The binder covers a mostly helical surface of a FIMAH domain-containing protein from Paenibacillus, where small alanines lie among longer polar, charged and hydrophobic side chains.

Target sequence: MNDGSANPVSKTFRFQVTTDPGSIQNLMARYTAAGDLGGPLVPQLTNALKQAQHQRDNGKSDQAVKHLRDFVKHLNNDALGGHVKDSVKAALNADAEFLIRAWRAGAE

Starting binder, a 116-residue nanobody (VHH): QVQLQESGGGLVQAGGSLRLSCAASGNIFSNYVIGWYRQAPGKEREFVAGIDSRGTMYADSVKGRFTISRDNAKNTVYLQMNSLKPEDTAVYYCAAVSIQFLTRYWGQGTQVTVSS

Predicted starting complex, target first:
């Protein structure tokens, strides 16, 4: 299949080998379509993902991780909790924390 | 701006089938999640099914009975509704959620009535 580095790459959305800000944004669009995510939380989360990707693309992985932590902060803001279903909040937290770990490990 | 036009609603007996269509202006599938929603009299509009470039989603109440699909060449999304029940009676709406901004654009709706 591949060399010894091995993510042999059958990408399914959440449970395979990679996550990035774009895949999280696509997932958020699906949650928005289902009515499980909305309100003022949407622009805050979207902006944090865009900034994280921008910093990553510029080789600034520690800054990119800071933007992912902003994403987590906004997602868990109790004042906005009525705009996200609990199961969706849990899933987005898991995806963001996975990405933070992956990007910190790559930057190490 | 995206424009959506639903068609295919009507009256059908319980146990029957109906296919709804949602024709869209221009190429929408790379930039939008397309969904079907329904609103019964006196109830809030609820999600039924959705589709994007990565796959499909269904509300639990319709799983196994309804199938969402698309024809990219026609910029059209379909909802095949099988084993219809009186509780499926509603106005059905098509909507598009932009991936970039998560904003939603609605069609005008088509009535589905399932008689016993």
């Amino acid at each position: 299949m591949n060399d010894g580095s091995a993510n042999p790459v059958s990408k399914t959305f959440r449970f395979q080998v990679t996550t990035d800000p774009g895949s999280i944004q696509n997932l958020m669009a699906r949650y928005t379509a289902a009515g499980d995510l909305g309100g003022p939380l949407v622009p805050q989360l979207t902006n944090a993902l865009k900034q994280a990707q921008h910093q990553r693309d510029n080789g600034k992985s520690d800054q990119a991780v800071k933007h992912l932590r902003d994403f987590v902060k906004h997602l868990n803001n109790d004042a906005l909790g009525g705009h996200v279903k609990d199961s969706v909040k849990a899933a987005l937290n898991a995806d963001a924390e996975f990405l933070i770990r992956a990007w910190r490990a790559g930057a190490e | 701006q995206v424009q959506l036009q639903e068609s295919g609603g009507g009256l059908v007996q319980a146990g029957g089938s109906l296919r709804l269509s949602c024709a869209a202006s221009g190429n929408i599938f790379s930039n939008y999640v397309i969904g079907w929603y329904r609103q019964a009299p006196g109830k809030e509009r609820e999600f039924v099914a959705g589709i994007d470039s990565r796959g499909t989603m269904y509300a639990d109440s319709v799983k196994g009975r309804f199938t969402i699909s698309r024809d990219n060449a026609k910029n059209t999304v379909y909802l095949q509704m099988n084993s219809l029940k009186p509780e499926d009676t509603a106005v059905y709406y098509c909507a598009a959620v932009s991936i970039q901004f998560l904003t939603r654009y609605w069609g005008q709706g088509t009535q589905v009535t399932v008689s016993s």

Every outcome here comes from scoring a predicted structure, so neither structures nor outcomes are measured. Numbering is sequential along each chain and follows no antibody scheme.

The nanobody meets this surface with its three binding loops, CDR1 to CDR3, and with framework residues Y37 and F47. Each candidate is made from the template, the best design so far, and compared with it.

## Candidate 1

Q: What follows from making D52→S and M57→L together in CDR2?

A: The candidate is far inferior by the score. In the template, both residues rest against target R30, and D52 forms a salt bridge with it. With serine and leucine, no reliable binding arrangement emerges. Poorer contact with the arginine is a likely cause, though the two substitutions cannot be judged separately.

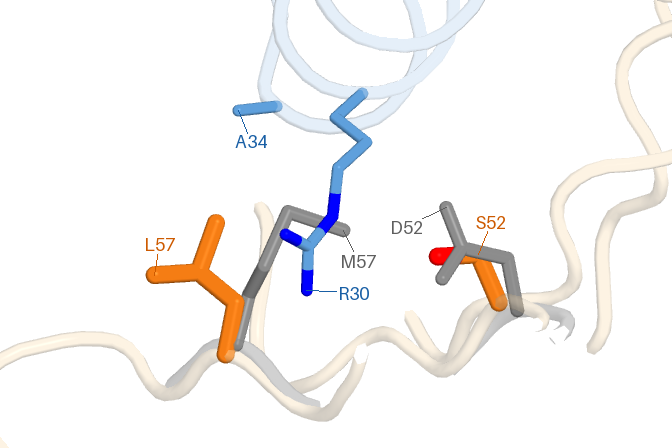
D52→S and M57→L overlaid on the template's pose, with old side chains gray, new ones orange, and target R30 and A34 blue. In every panel, a dashed line is a polar contact in that particular model; the text goes by what most predictions agree on, which may be fewer bonds.

## Candidate 2

Q: How does L102→K in CDR3 fare?

A: By the score, it is far inferior. Binder L102 lies on a hydrophobic patch formed by target M28, A29 and V42, and the lysine variant cannot be placed with confidence. Burying a charge among these side chains is probably costly.

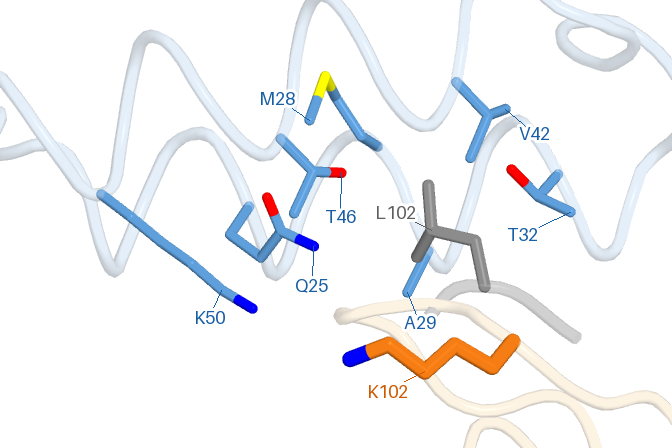
L102→K overlaid on the template's pose, near target M28, A29 and V42.

## Candidate 3

Q: What does lengthening a CDR2 acid by D52→E do?

A: It gives a design that is inferior by the score. Glutamate keeps both the packing and the salt bridge with target R30, so the contacts do not explain the drop. The longer, more flexible chain may cost more to hold in place.

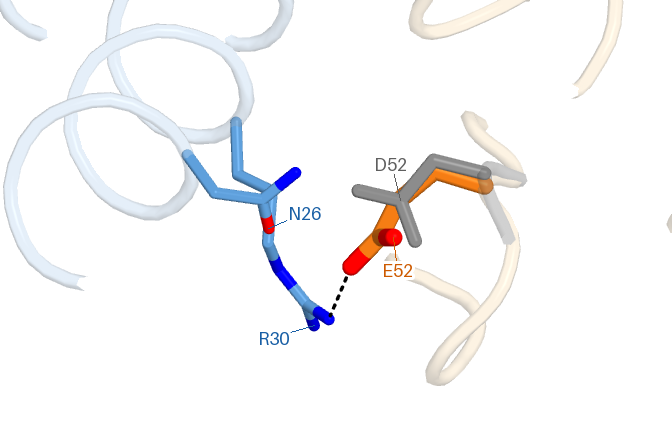
D52→E beside target N26 and R30.

## Candidate 4

Q: What is the effect of I99→S in CDR3?

A: The result is far inferior by the score. Binder I99 lies across target Q25, N26 and A29, and its backbone forms a hydrogen bond to Q25. Serine could offer the same backbone bond, yet its complex is uncertain, which suggests that the hydrophobic side chain matters.

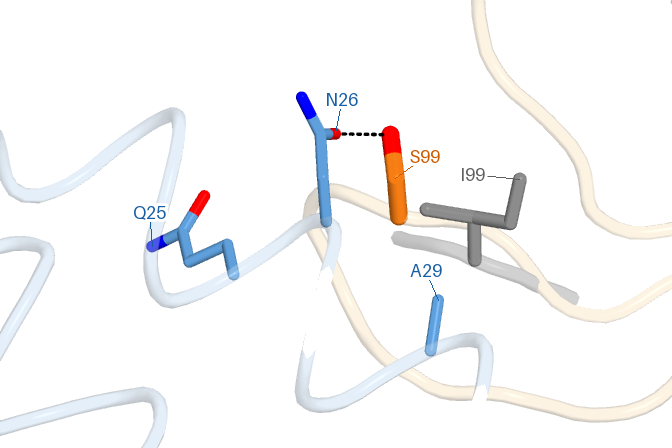
I99→S with target Q25, N26 and A29.

## Candidate 5

Q: How does a hydrophobic replacement, I99→M, compare with the template?

A: It too is far inferior by the score. The isoleucine's contacts with target Q25, N26 and A29 give way to an uncertain placement. Hydrophobicity alone seems insufficient, perhaps because flexible methionine lacks isoleucine's compact, branched shape.

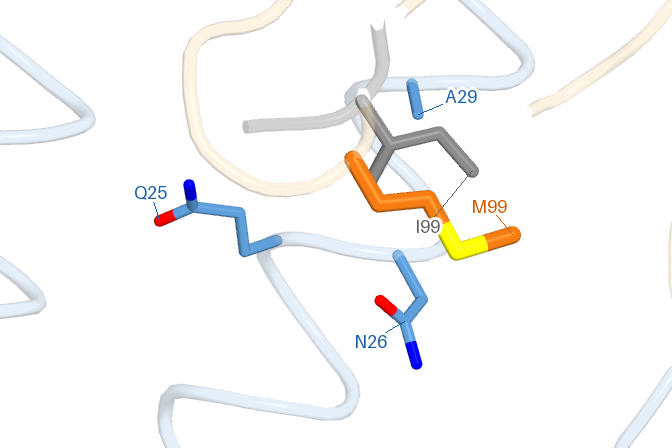
I99→M against target Q25, N26 and A29.

## Candidate 6

Q: What happens when I99→L moves the side chain's branch point?

A: Leucine is inferior by the score. It retains the backbone bond to target Q25 but packs only against N26, giving up Q25 and A29, while binder L102 picks up contact with Q25. Isoleucine's branch near the backbone appears to fit this stretch of helix best among the residues tried.

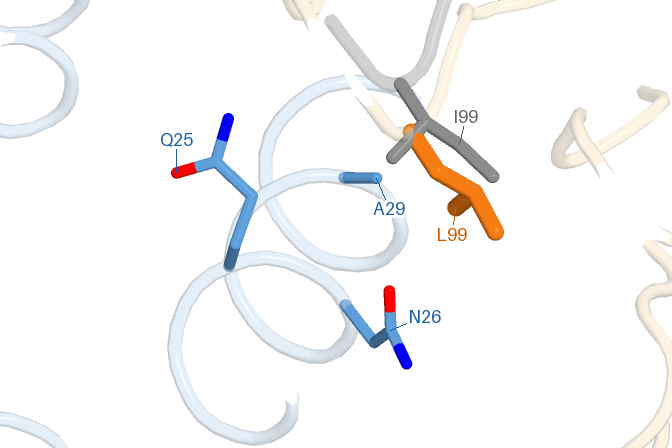
I99→L facing target Q25, N26 and A29.

## Candidate 7

Q: Where does D52→T in CDR2 leave the design?

A: It is far inferior by the score. The template's D52 pairs with target R30, whereas the threonine variant has no dependable pose. Like serine, threonine removes the charge and is probably too small to offer much packing in exchange.

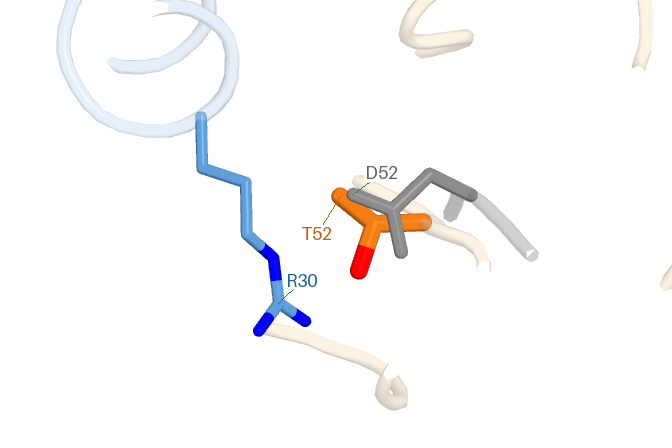
D52→T overlaid on the template's pose, beside target R30.

## Candidate 8

Q: What comes of combining V33→K in CDR1 with D52→P in CDR2?

A: The pair is far inferior by the score. Binder V33 sits against target A29, R30 and A33, and D52 pairs with R30, but the variant yields no trustworthy complex. Lysine may crowd the alanines or repel the arginine, and proline removes the salt bridge and may distort the loop. Either or both could be responsible.

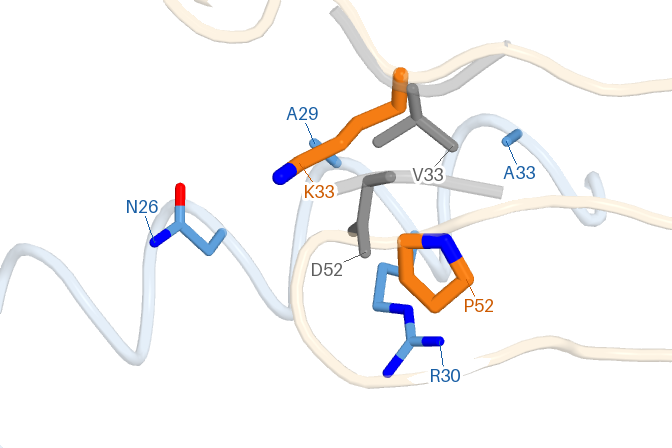
V33→K and D52→P overlaid on the template's pose, with target N26, A29, R30 and A33.

## Candidate 9

Q: R104→K keeps a positive charge in CDR3, so how does it compare?

A: Lysine is far inferior by the score. Binder R104 forms a hydrogen bond to the backbone of target T32, and with K104 the binder's position is unresolved. Arginine's reach and its flat array of hydrogen-bond donors probably supply something that charge alone does not.

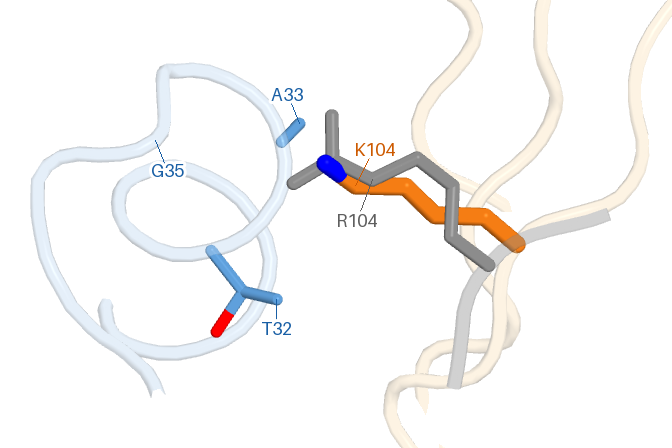
R104→K near target T32, A33 and G35.

## Candidate 10

Q: What does M57→F do in CDR2?

A: It is superior by the score, and this candidate becomes the template. Both methionine and phenylalanine lie against target R30, so the partner is unchanged. A rigid aromatic ring may give the arginine a better surface to rest on, possibly through a cation–π interaction.

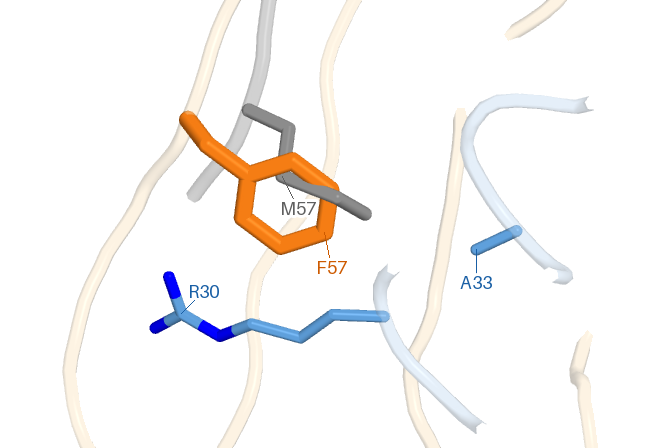
M57→F beside target R30 and A33.

## Candidate 11

Q: How does the template, now carrying F57, respond to F101→W and L102→N in CDR3?

A: The candidate is inferior by the score. Binder F101 only grazes target Q25, V42 and K50, while L102 covers M28, A29 and V42. Neither replacement keeps a consistent contact, and the binder shifts. Its I99 gains target M28, T32 and V42, its V33 loses R30, and its V97 loses A29 and T32. A polar asparagine may suit the hydrophobic patch poorly, but the tryptophan could also contribute.

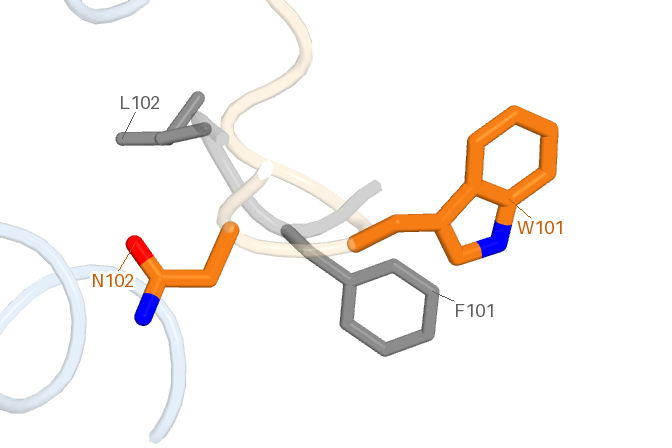
F101→W and L102→N, with the old binder overlaid on the new pose and no target residue near enough to draw.

## Candidate 12

Q: What is the outcome of V97→D in CDR3?

A: By the score, aspartate is far inferior. Binder V97 nestles against target A29, T32 and A33, and no convincing pose is found once it is replaced. A carboxylate here would probably shed water without gaining a charged partner.

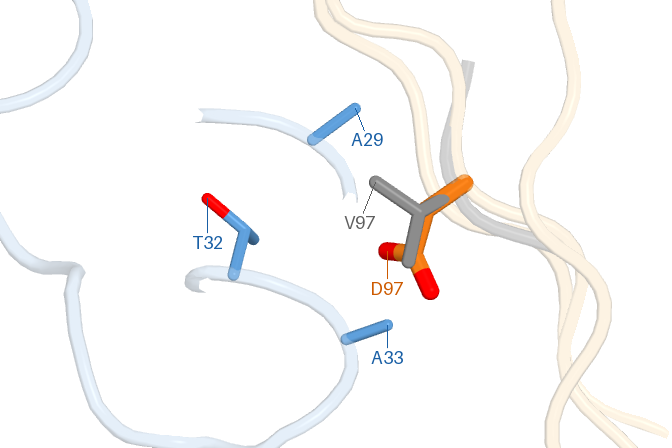
V97→D overlaid on the template's pose, against target A29, T32 and A33.

## Candidate 13

Q: What follows from shrinking a CDR3 side chain by F101→V?

A: The two designs are about level by the score, and the template stays. Valine, like phenylalanine, only brushes target Q25, V42 and K50. The ring therefore seems to add little at this edge of the interface.

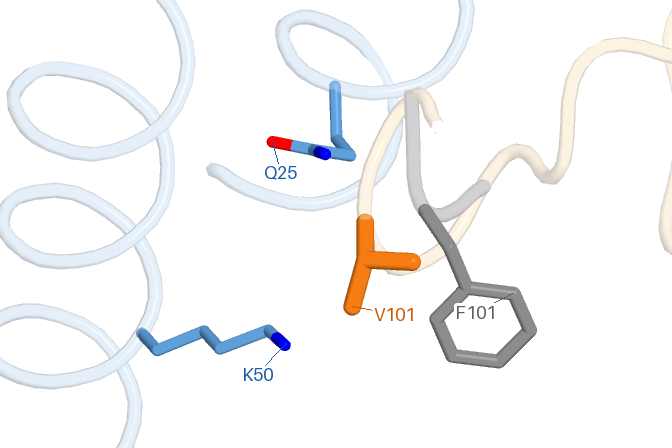
F101→V near target Q25 and K50.

## Candidate 14

Q: How does enlarging its neighbour by L102→F turn out?

A: It is comparable by the score and is not carried forward. Phenylalanine keeps leucine's contacts with target M28, A29 and V42 and adds Q25, T32 and T46, but binder V97 loses target A29 and T32. The gains and losses may cancel.

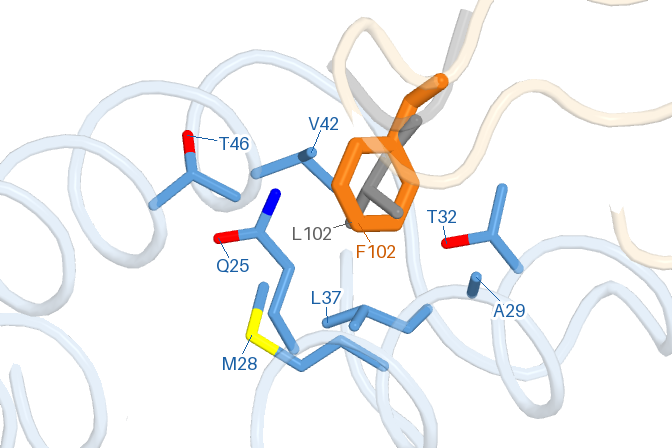
L102→F among target Q25, M28, A29, T32, V42 and T46.

## Candidate 15

Q: What happens with D52→W in CDR2?

A: Tryptophan is superior by the score and joins F57 in the template. The salt bridge is gone, but W52 still lies against target R30 and extends to N26 and L27. Binder F57 also gains target A33 and A34. Broad aromatic packing apparently more than repays the lost charge pair, as the small neutral replacements probably could not. Those were tried alongside M57, however, so F57 may be part of the difference.

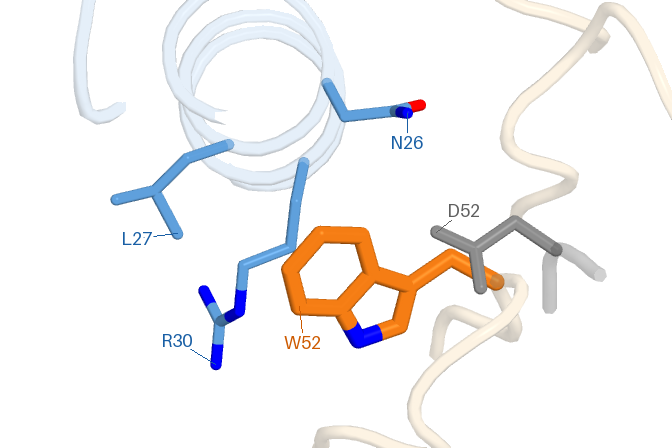
D52→W beside target N26, L27 and R30.

## Candidate 16

Q: What do Q100→S and F101→D do together in CDR3?

A: They make a candidate that is superior by the score, and both are kept. Binder S100 preserves the backbone hydrogen bond that Q100 makes to target Q25. Where F101 skims target V42 and K50, D101 skims Q25, V42 and T46, and binder L102 gains target T32. Smaller side chains may let the loop settle, but these modest contact changes explain little, and neither substitution can take the credit alone.

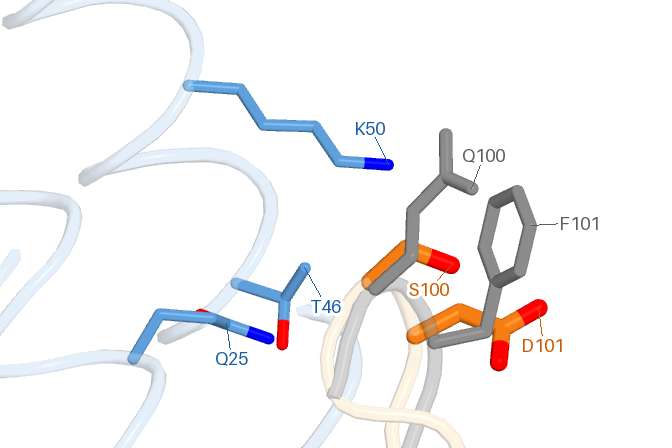
Q100→S and F101→D near target Q25, T46 and K50.

## The resulting design

Candidate 16 is the best overall, carrying D52→W, M57→F, Q100→S and F101→D. It is far superior to the starting design by the score, and its interface is predicted with confidence.

Final sequence: QVQLQESGGGLVQAGGSLRLSCAASGNIFSNYVIGWYRQAPGKEREFVAGIWSRGTFYADSVKGRFTISRDNAKNTVYLQMNSLKPEDTAVYYCAAVSISDLTRYWGQGTQVTVSS

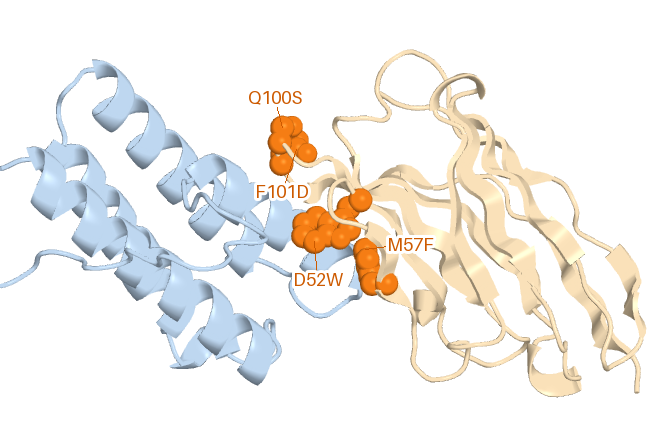
The whole final complex, with the target pale blue, the binder pale orange, and the substituted W52, F57, S100 and D101 side chains as orange spheres.

## What the target wants

The predictions favor aromatic side chains at binder positions 52 and 57, around target R30. Aspartate is workable at 52, glutamate less so, and every candidate with a small neutral residue there fares badly.

Over target A29, T32 and A33, they favor compact hydrophobic residues, as in binder V33 and V97. Framework Y37 bonds to the backbone of target A33, and F47 covers A33 and A34, though neither is varied. In CDR3, the preferred residues are isoleucine at 99, leucine or phenylalanine at 102 over target M28 and V42, and arginine at 104 to reach the target backbone. Position 100 bonds through its backbone and 101 lies at the rim, where serine and aspartate are favored as a pair.

The predictions argue against charge at binder positions 97 and 102, and less certainly at 33. They also disfavor even conservative substitutions at 99 and 104, where exact shape appears to matter.